The target was a glycosyl transferase family 1 domain-containing protein from Candidatus Collierbacteria.

Target sequence: MKYILFVGTVQPRKNLVALIDAFSRTKIEKLIIVGGIGWMAQEVLRAPSRFGVQEKVIFTGRVSDLELEKLYNGALMYVQPSLTEGFGLPVLEAMQMGVPVISSDGGALSEVVGKAGTIIKLGDGFVERLARAMERVVSDKKLQNNSISMGYERVKEFTWEKTARETLSTLVG

Starting binder sequence: SMEERLKEFRADVVKVAPLQPNPKRFLEDYIEAMKEDLEEAIKQGEKPETIEEIRLEIEILEELLAEL

Here is the predicted structure of the unmutated complex.
């Protein structure tokens, strides 16, 4: 089964209605949304029917670490469409698992992703740009392989930057 | 109205839950997450009508789970 993956709590700032809309414009088989479904999720739950993809969108709820690892390993791509994120841990996890990443530029996401994924600017036309990026990633094997390779390197860079910052803080501290 | 929103909430869940690979697990996780949201809403001092709506939504989910 070929699918797009999202991991995170279902809430408005994750921009999942836009993700489902963009997905509905592609020929990709499934969209899997992993995470707890909270009080403000109703528009997200309506979106698959609204866009005619109700049998293609799966809301798993919370899953075990082992199940999550399997979901990353089987994903065509990981998409983080959030309006804002502080850290974006699922993006780094996708990179670590060798999964191509498409992300918005919300909050810290541009910095976390760097050159290792596709960044889609929020604002007018976001849904169309996101859908086109999804189709490009699924159809372009060279892009997939390059994104995967750069993702592995980005994870190393990120952890080195954190380690160096923590070491400096301890020395001057 | 709250009554209309609760009716729509139920209809949305009835439509979505059977499409999931494990409808029982879907509802169980949803209920657990909603109970956490209820606790946070009370802690944050949300309006009484907001807290009541969350409680009633949890009841709807529990009823739907029991029907499985």
């Amino acid at each position: 089964m070929k699918y797009i993956l999202f991991v995170g709590t279902v809430q408005p700032r994750k921009n999942l209605v836009a993700l489902i809309d963009a997905f509905s414009r592609t020929k990709i088989e499934k969209l899997i949304i992993v995470g707890g479904i909270g009080w403000m999720a109703q528009e997200v739950l309506r979106a698959p029917s609204r866009f005619g993809v109700q049998e293609k969108v799966i809301f798993t709820g919370r899953v075990s670490d082992l199940e999550l690892e399997k979901l990353y390993n089987g994903a065509l791509m990981y998409v983080q469409p959030s309006l804002t994120e502080g850290f974006g841990l699922p993006v780094l996890e996708a990179m670590q698992m060798g999964v191509p990443v498409i992300s918005s530029d919300g909050g810290a996401l541009s910095e976390v992703v760097g050159k290792a994924g596709t960044i889609i600017k929020l604002g007018d036309g976001f849904v169309e740009r996101l859908a086109r990026a999804m189709e490009r990633v699924v159809s372009d094997k060279k892009l997939q392989n390059n994104s995967i390779s750069m993702g592995y390197e980005r994870v190393k860079e990120f952890t080195w930057e954190k380690t160096a910052r923590e070491t400096l803080s301890t020395l001057v501290g | 109205s709250m009554e209309e929103r609760l009716k729509e909430f139920r209809a949305d869940v009835v439509k979505v839950a059977p499409l999931q690979p494990n409808p029982k697990r879907f509802l169980e996780d949803y209920i657990e997450a909603m109970k956490e949201d209820l606790e946070e809403a009370i802690k944050q001092g949300e309006k009484p009508e907001t807290i009541e709506e969350i409680r009633l939504e949890i009841e709807i989910l529990e009823e739907l789970l029991a029907e499985l």

All structures and binding outcomes described here were predicted from models of the target–binder complex, and none was measured.

The first step, Lys15Glu, altered a residue in the binder's first helix that only grazed the target's Ser49. Relative to the starting design, the predicted binding outcome was a gain. The glutamate formed a hydrogen bond with Ser49, probably because a carboxylate readily accepts one from a hydroxyl group. This variant became the baseline.

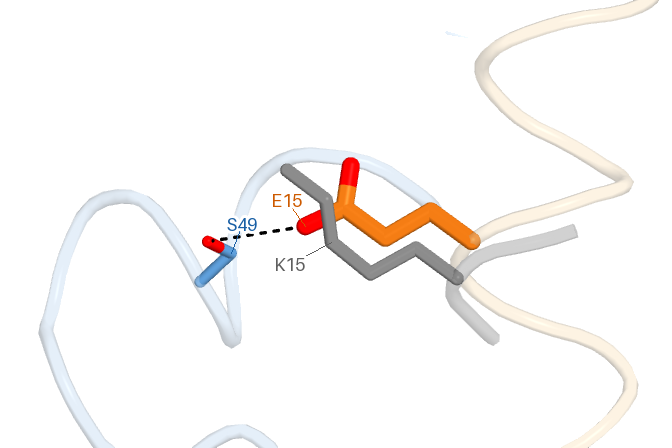
Lys15Glu beside the target's Ser49, with the old side chain in gray, the new one in orange and target residues in blue. Here and below, any dashes link polar atoms that lie close in one sampled model; only those that persist from model to model count as bonds in the text.

Ala33Arg replaced a small residue in the binder's second helix that rested against Gly36, in a target loop. Predicted affinity decreased with respect to the baseline, which was retained. The arginine kept that contact and also reached the target's Thr9, packing and hydrogen bonding there, so the contacts alone did not explain the loss. Placing a positive charge near the target's Arg62 may have cost more than they returned.

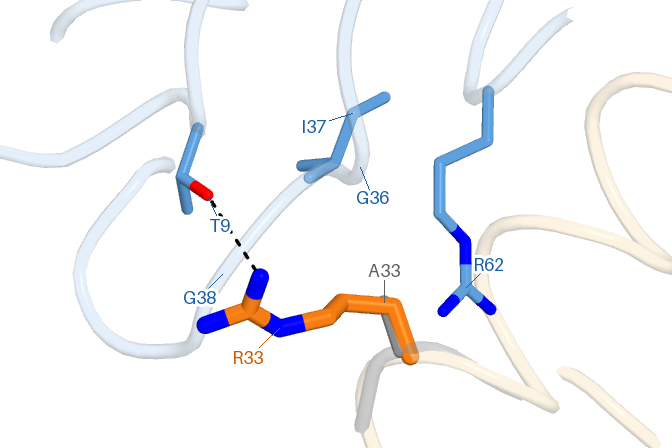
Ala33Arg with the target's Thr9, Gly36, Ile37, Gly38 and Arg62.

Gln20Val fell in the loop between the binder's first two helices, where the glutamine lay against the target's Phe59 and hydrogen bonded to its backbone. The model indicated that this mutation would severely compromise binding, and the variant could not be placed reliably on the target. Valine has no polar side-chain group, so it presumably left the edge of the target strand without a partner.

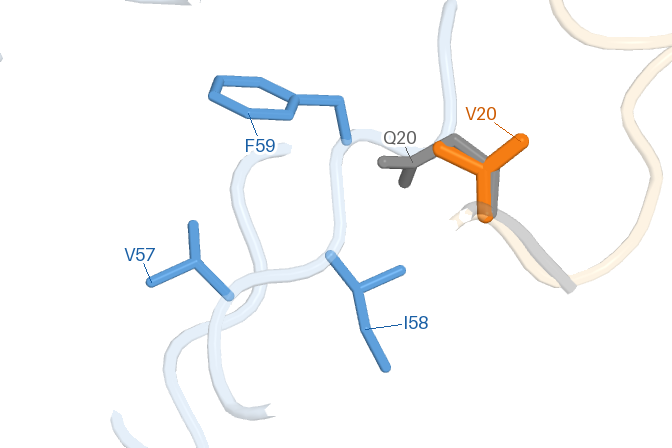
Gln20Val, laid onto the earlier design's pose, with the target's Val57, Ile58 and Phe59.

The next step assessed Leu19Ser, at the end of the binder's first helix, where the leucine made contact with the target's Gln54. Computed binding was far weaker than that of the baseline, with no dependable arrangement of the complex. A small, polar serine probably could not cover the surface that leucine had buried.

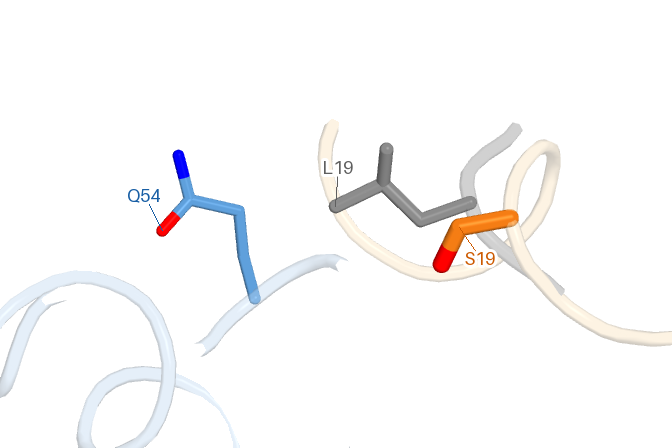
Leu19Ser beside the target's Gln54.

Ile54Phe changed one of the residues in the binder's third helix that lay against the target's Trp39. The predicted outcome against the baseline was a large loss, and the binder's position became uncertain. Although aromatic rings often pair well, the larger, rigid phenylalanine may not have fitted between the tryptophan and the surrounding binder helices.

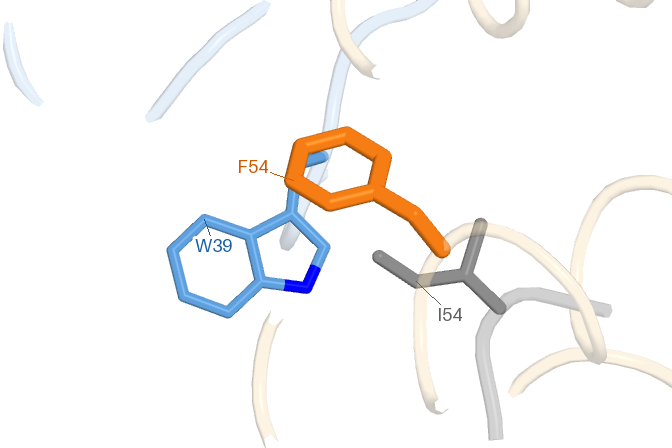
Ile54Phe beside the target's Trp39.

Glu36Gln affected a glutamate in the binder's second helix that formed a salt bridge with the target's Arg62. Modelled affinity fell far below the baseline, and no trustworthy complex emerged. Glutamine has nearly the same shape as glutamate and can still hydrogen bond, which pointed to the negative charge as the property that mattered.

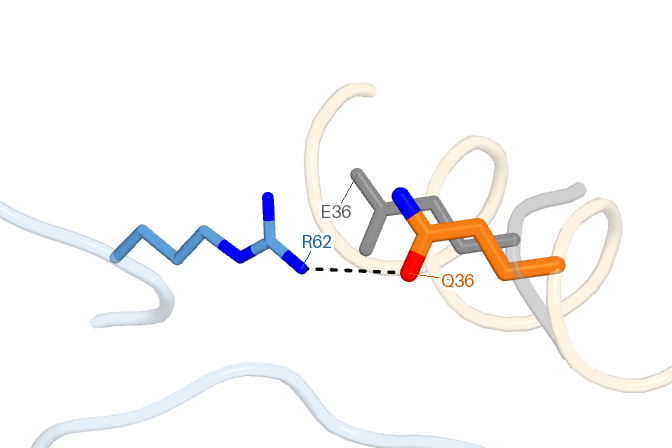
Glu36Gln beside the target's Arg62.

Glu36Leu put a hydrophobic side chain in place of the same salt-bridging glutamate. Binding was again expected to be badly compromised, and the model settled on no clear orientation. Leucine can lie along the aliphatic part of an arginine, but this was evidently no substitute for pairing with the charge of the target's Arg62.

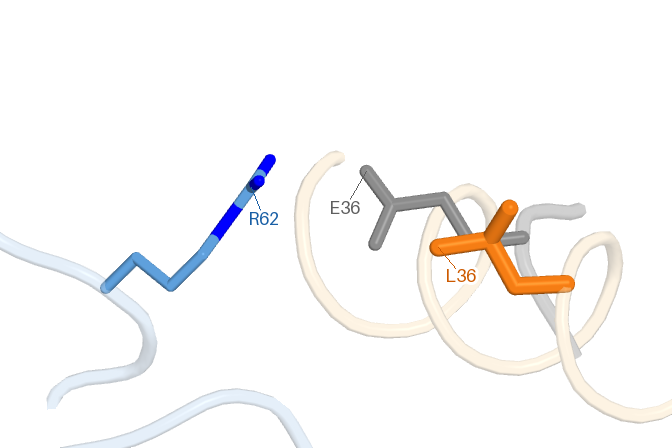
Glu36Leu beside the target's Arg62.

Ile54Val shortened the binder's isoleucine beside the target's Trp39 by one carbon. This variant was predicted to bind much more weakly than the baseline and could not be docked with any certainty. Since both a larger and a smaller hydrophobic residue had fared poorly, the site appeared to require a close steric fit, though so large an effect from so small a change was not fully explained.

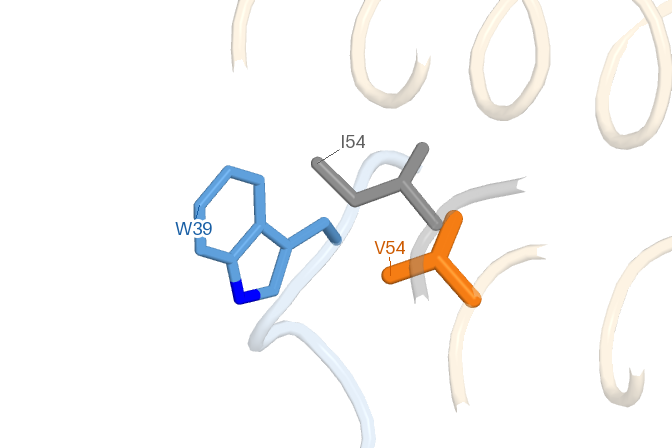
Ile54Val beside the target's Trp39.

Asp37Glu lengthened a side chain in the binder's second helix that both touched the target's Trp39 and hydrogen bonded to its backbone. The computed result was a large loss relative to the baseline, again without a well-defined complex. Charge was conserved, so geometry was the likelier cause: the extra methylene may have carried the carboxylate past its backbone partner.

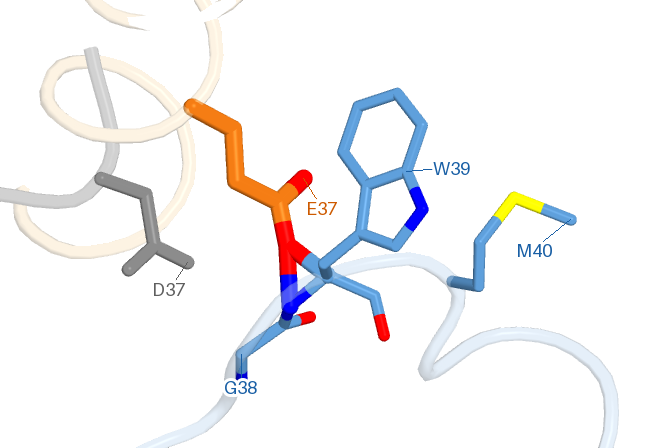
Asp37Glu with the target's Gly38, Trp39 and Met40.

Ala33Gln returned to the binder's alanine facing the target's Gly36. Predicted affinity increased, and the variant replaced the Lys15Glu design as the baseline. The glutamine nestled against the target's Thr9, Gly36 and Ile37 and formed a hydrogen bond with Arg62. The position evidently had room for more than a methyl group, and a neutral amide could probably use it without the repulsion suspected for arginine.

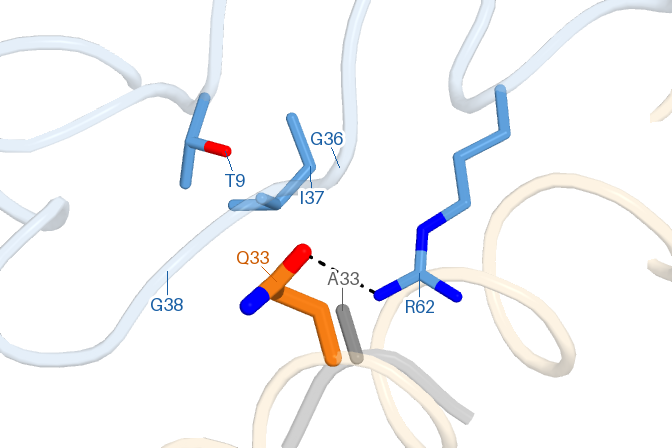
Ala33Gln with the target's Thr9, Gly36, Ile37, Gly38 and Arg62.

The following step combined Asp29Ile with Ile54Phe. Asp29, in the binder's second helix, lay against the target's Gly61 and hydrogen bonded to the backbone of Arg62, while Ile54 adjoined the target's Trp39. Together the mutations were expected to compromise binding severely, and no reliable complex was obtained. Isoleucine would have forfeited the side-chain hydrogen bond, but Ile54Phe had already caused a large predicted loss alone, so the effect of Asp29Ile could not be separated.

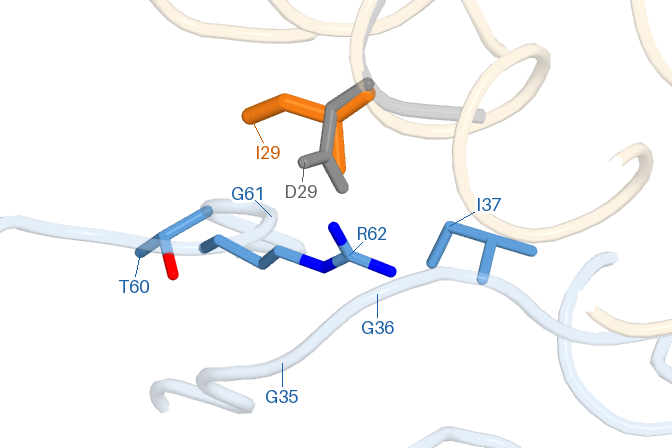
Asp29Ile, laid onto the earlier design's pose, with the target's Gly35 to Ile37 and Thr60 to Arg62.

Asp12Glu was then assessed together with Glu36Leu. Asp12, in the binder's first helix, lay against the target's Gln42 and Arg46, with a hydrogen bond to the former and a salt bridge to the latter, and Glu36 paired with the target's Arg62. Modelled binding was far weaker than that of the baseline. Glu12 held on to Arg46 but lost Gln42, and Leu36 hardly reached Arg62. Elsewhere, the binder's Glu8 lost its salt bridge with Arg46, and its Glu57 gained a hydrogen bond to Gln42. Given its earlier result, Glu36Leu could have accounted for the decline, leaving the contribution of Asp12Glu unresolved.

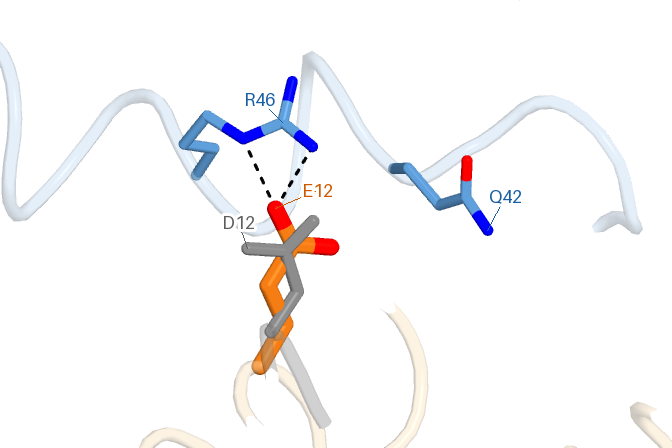
Asp12Glu with the target's Gln42 and Arg46.

Asp29Asn removed the charge from the binder residue that contacted the target's Gly61 and the backbone of Arg62. The predicted outcome was essentially a draw, and the baseline was unchanged. Asparagine preserved both interactions and added a hydrogen bond to the backbone of the target's Thr60, without evident benefit. Unlike position 36, this site appeared to be served adequately by a neutral hydrogen-bonding group.

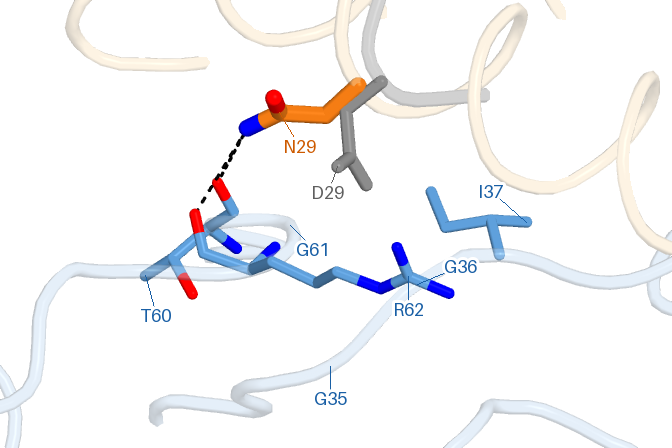
Asp29Asn with the target's Gly35 to Ile37 and Thr60 to Arg62.

Gln33Pro replaced the binder's glutamine that touched the target's Thr9, Gly36 and Ile37 and hydrogen bonded to Arg62. Computed affinity dropped sharply from the baseline, and the model gave no credible placement. Proline lacks the amide hydrogen needed within a helix, so it probably distorted the segment that also carried the binder's Asp29, Glu36 and Asp37.

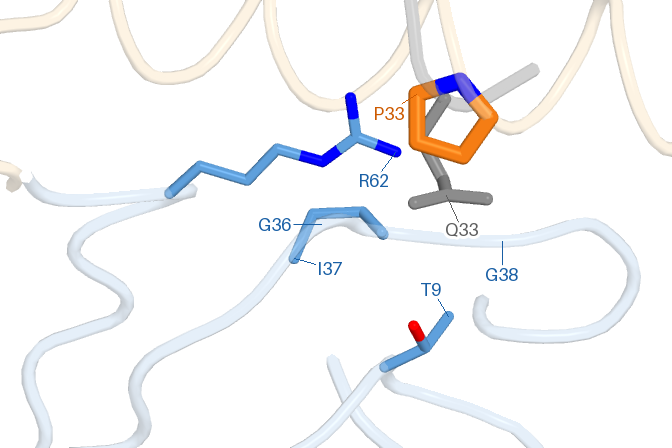
Gln33Pro with the target's Thr9, Gly36, Ile37, Gly38 and Arg62.

Glu57Gln neutralized a residue in the binder's third helix that made only glancing contact with the target's Trp39. The model indicated that binding would be improved, and the mutation was carried into the baseline. The glutamine brushed both Trp39 and Gln42 of the target, too lightly to explain the gain. One possibility was that an amide was easier than a carboxylate to accommodate beside the tryptophan and the binder's other acidic residues.

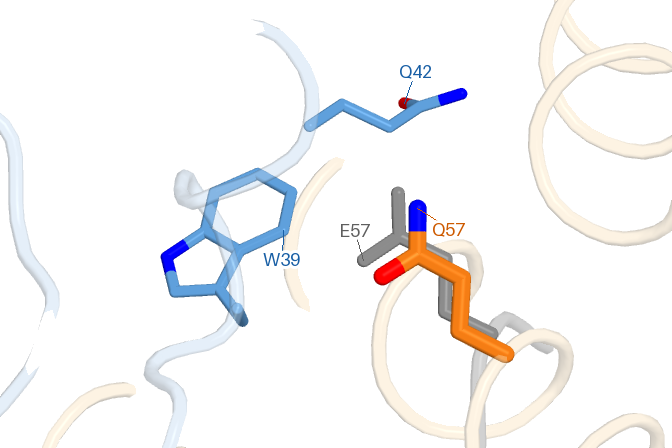
Glu57Gln with the target's Trp39 and Gln42.

Asp29Ser and Gln33Val were assessed as a pair. In the current baseline, the binder's Asp29 lay against the target's Gly61 and Arg62, forming a salt bridge with the arginine and a hydrogen bond to its backbone, while Gln33 now touched only the target's Gly36 and Ile37. Predicted binding was stronger than that of the baseline, and both mutations were kept. Ser29 retained the packing and the backbone hydrogen bond without the salt bridge, and Val33 covered the same residues as the glutamine.

Elsewhere, the binder's Arg25 gained a hydrogen bond to the backbone of the target's Thr60, its Met34 met the target's Gly38, and its Gln57 settled against Trp39, while the bond from its Glu15 to Ser49 was lost. The shorter side chains may have let the second helix seat more snugly on the target loops, but neither mutation could be credited individually.

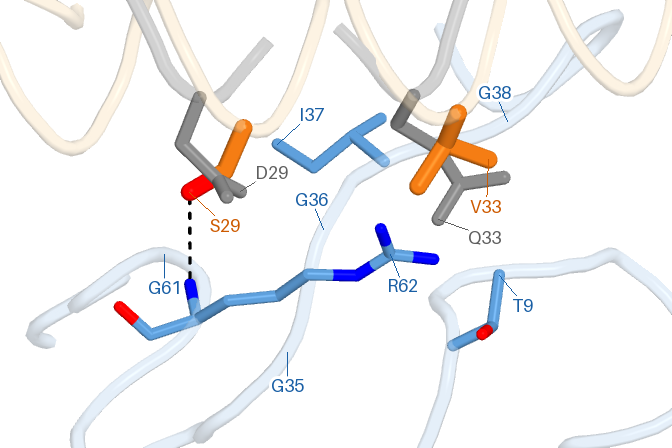
Asp29Ser and Gln33Val with the target's Thr9, Gly35 to Gly38, Gly61 and Arg62.

This variant was the best design overall, differing from the start by Lys15Glu, Asp29Ser, Ala33Val and Glu57Gln. Its interface was modelled with confidence, and it was predicted to bind far better than the starting design.

Final binder sequence: SMEERLKEFRADVVEVAPLQPNPKRFLESYIEVMKEDLEEAIKQGEKPETIEEIRLQIEILEELLAEL

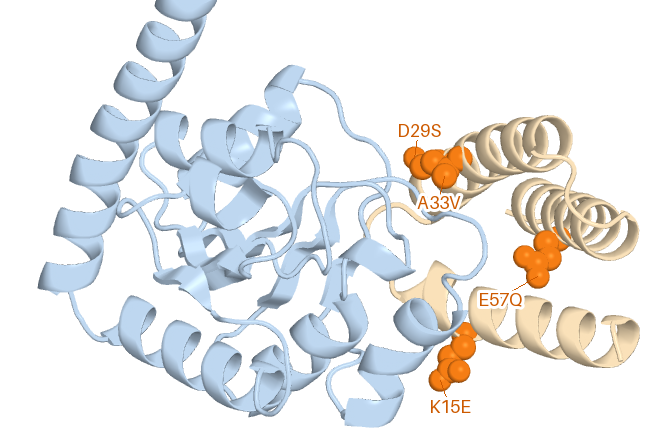
The final complex, with the target in pale blue, the binder in pale orange and side chains that differ from the start as orange spheres.

Taken together, the predictions favored a binder that fitted closely around the target's Trp39, with isoleucine at binder position 54, aspartate at 37 to meet the backbone, and neutral glutamine at 57. They favored a negative charge at binder position 36 opposite the target's Arg62, which the binder's Glu32 also engaged in the final model. Along the target's Gln54 and Phe59, they favored leucine at binder position 19 and a hydrogen-bonding glutamine at 20. The binder's Val16, Phe26 and Tyr30 covered the hydrophobic patch of the target's Ile37, Leu45 and Phe59, and its Glu8 and Asp12 paired with the target's Arg46, although none of these was varied in isolation.

Binder position 29 accepted small polar residues able to bond to the target backbone, and position 33 suited an uncharged residue of moderate size, either glutamine or, alongside Ser29, valine. Glutamate was preferred to lysine at 15, although its hydrogen bond did not persist. The predictions argued against arginine or proline at 33, loss of charge at 36, a small polar residue at 19, a nonpolar one at 20, and even one-carbon changes in length at 37 and 54.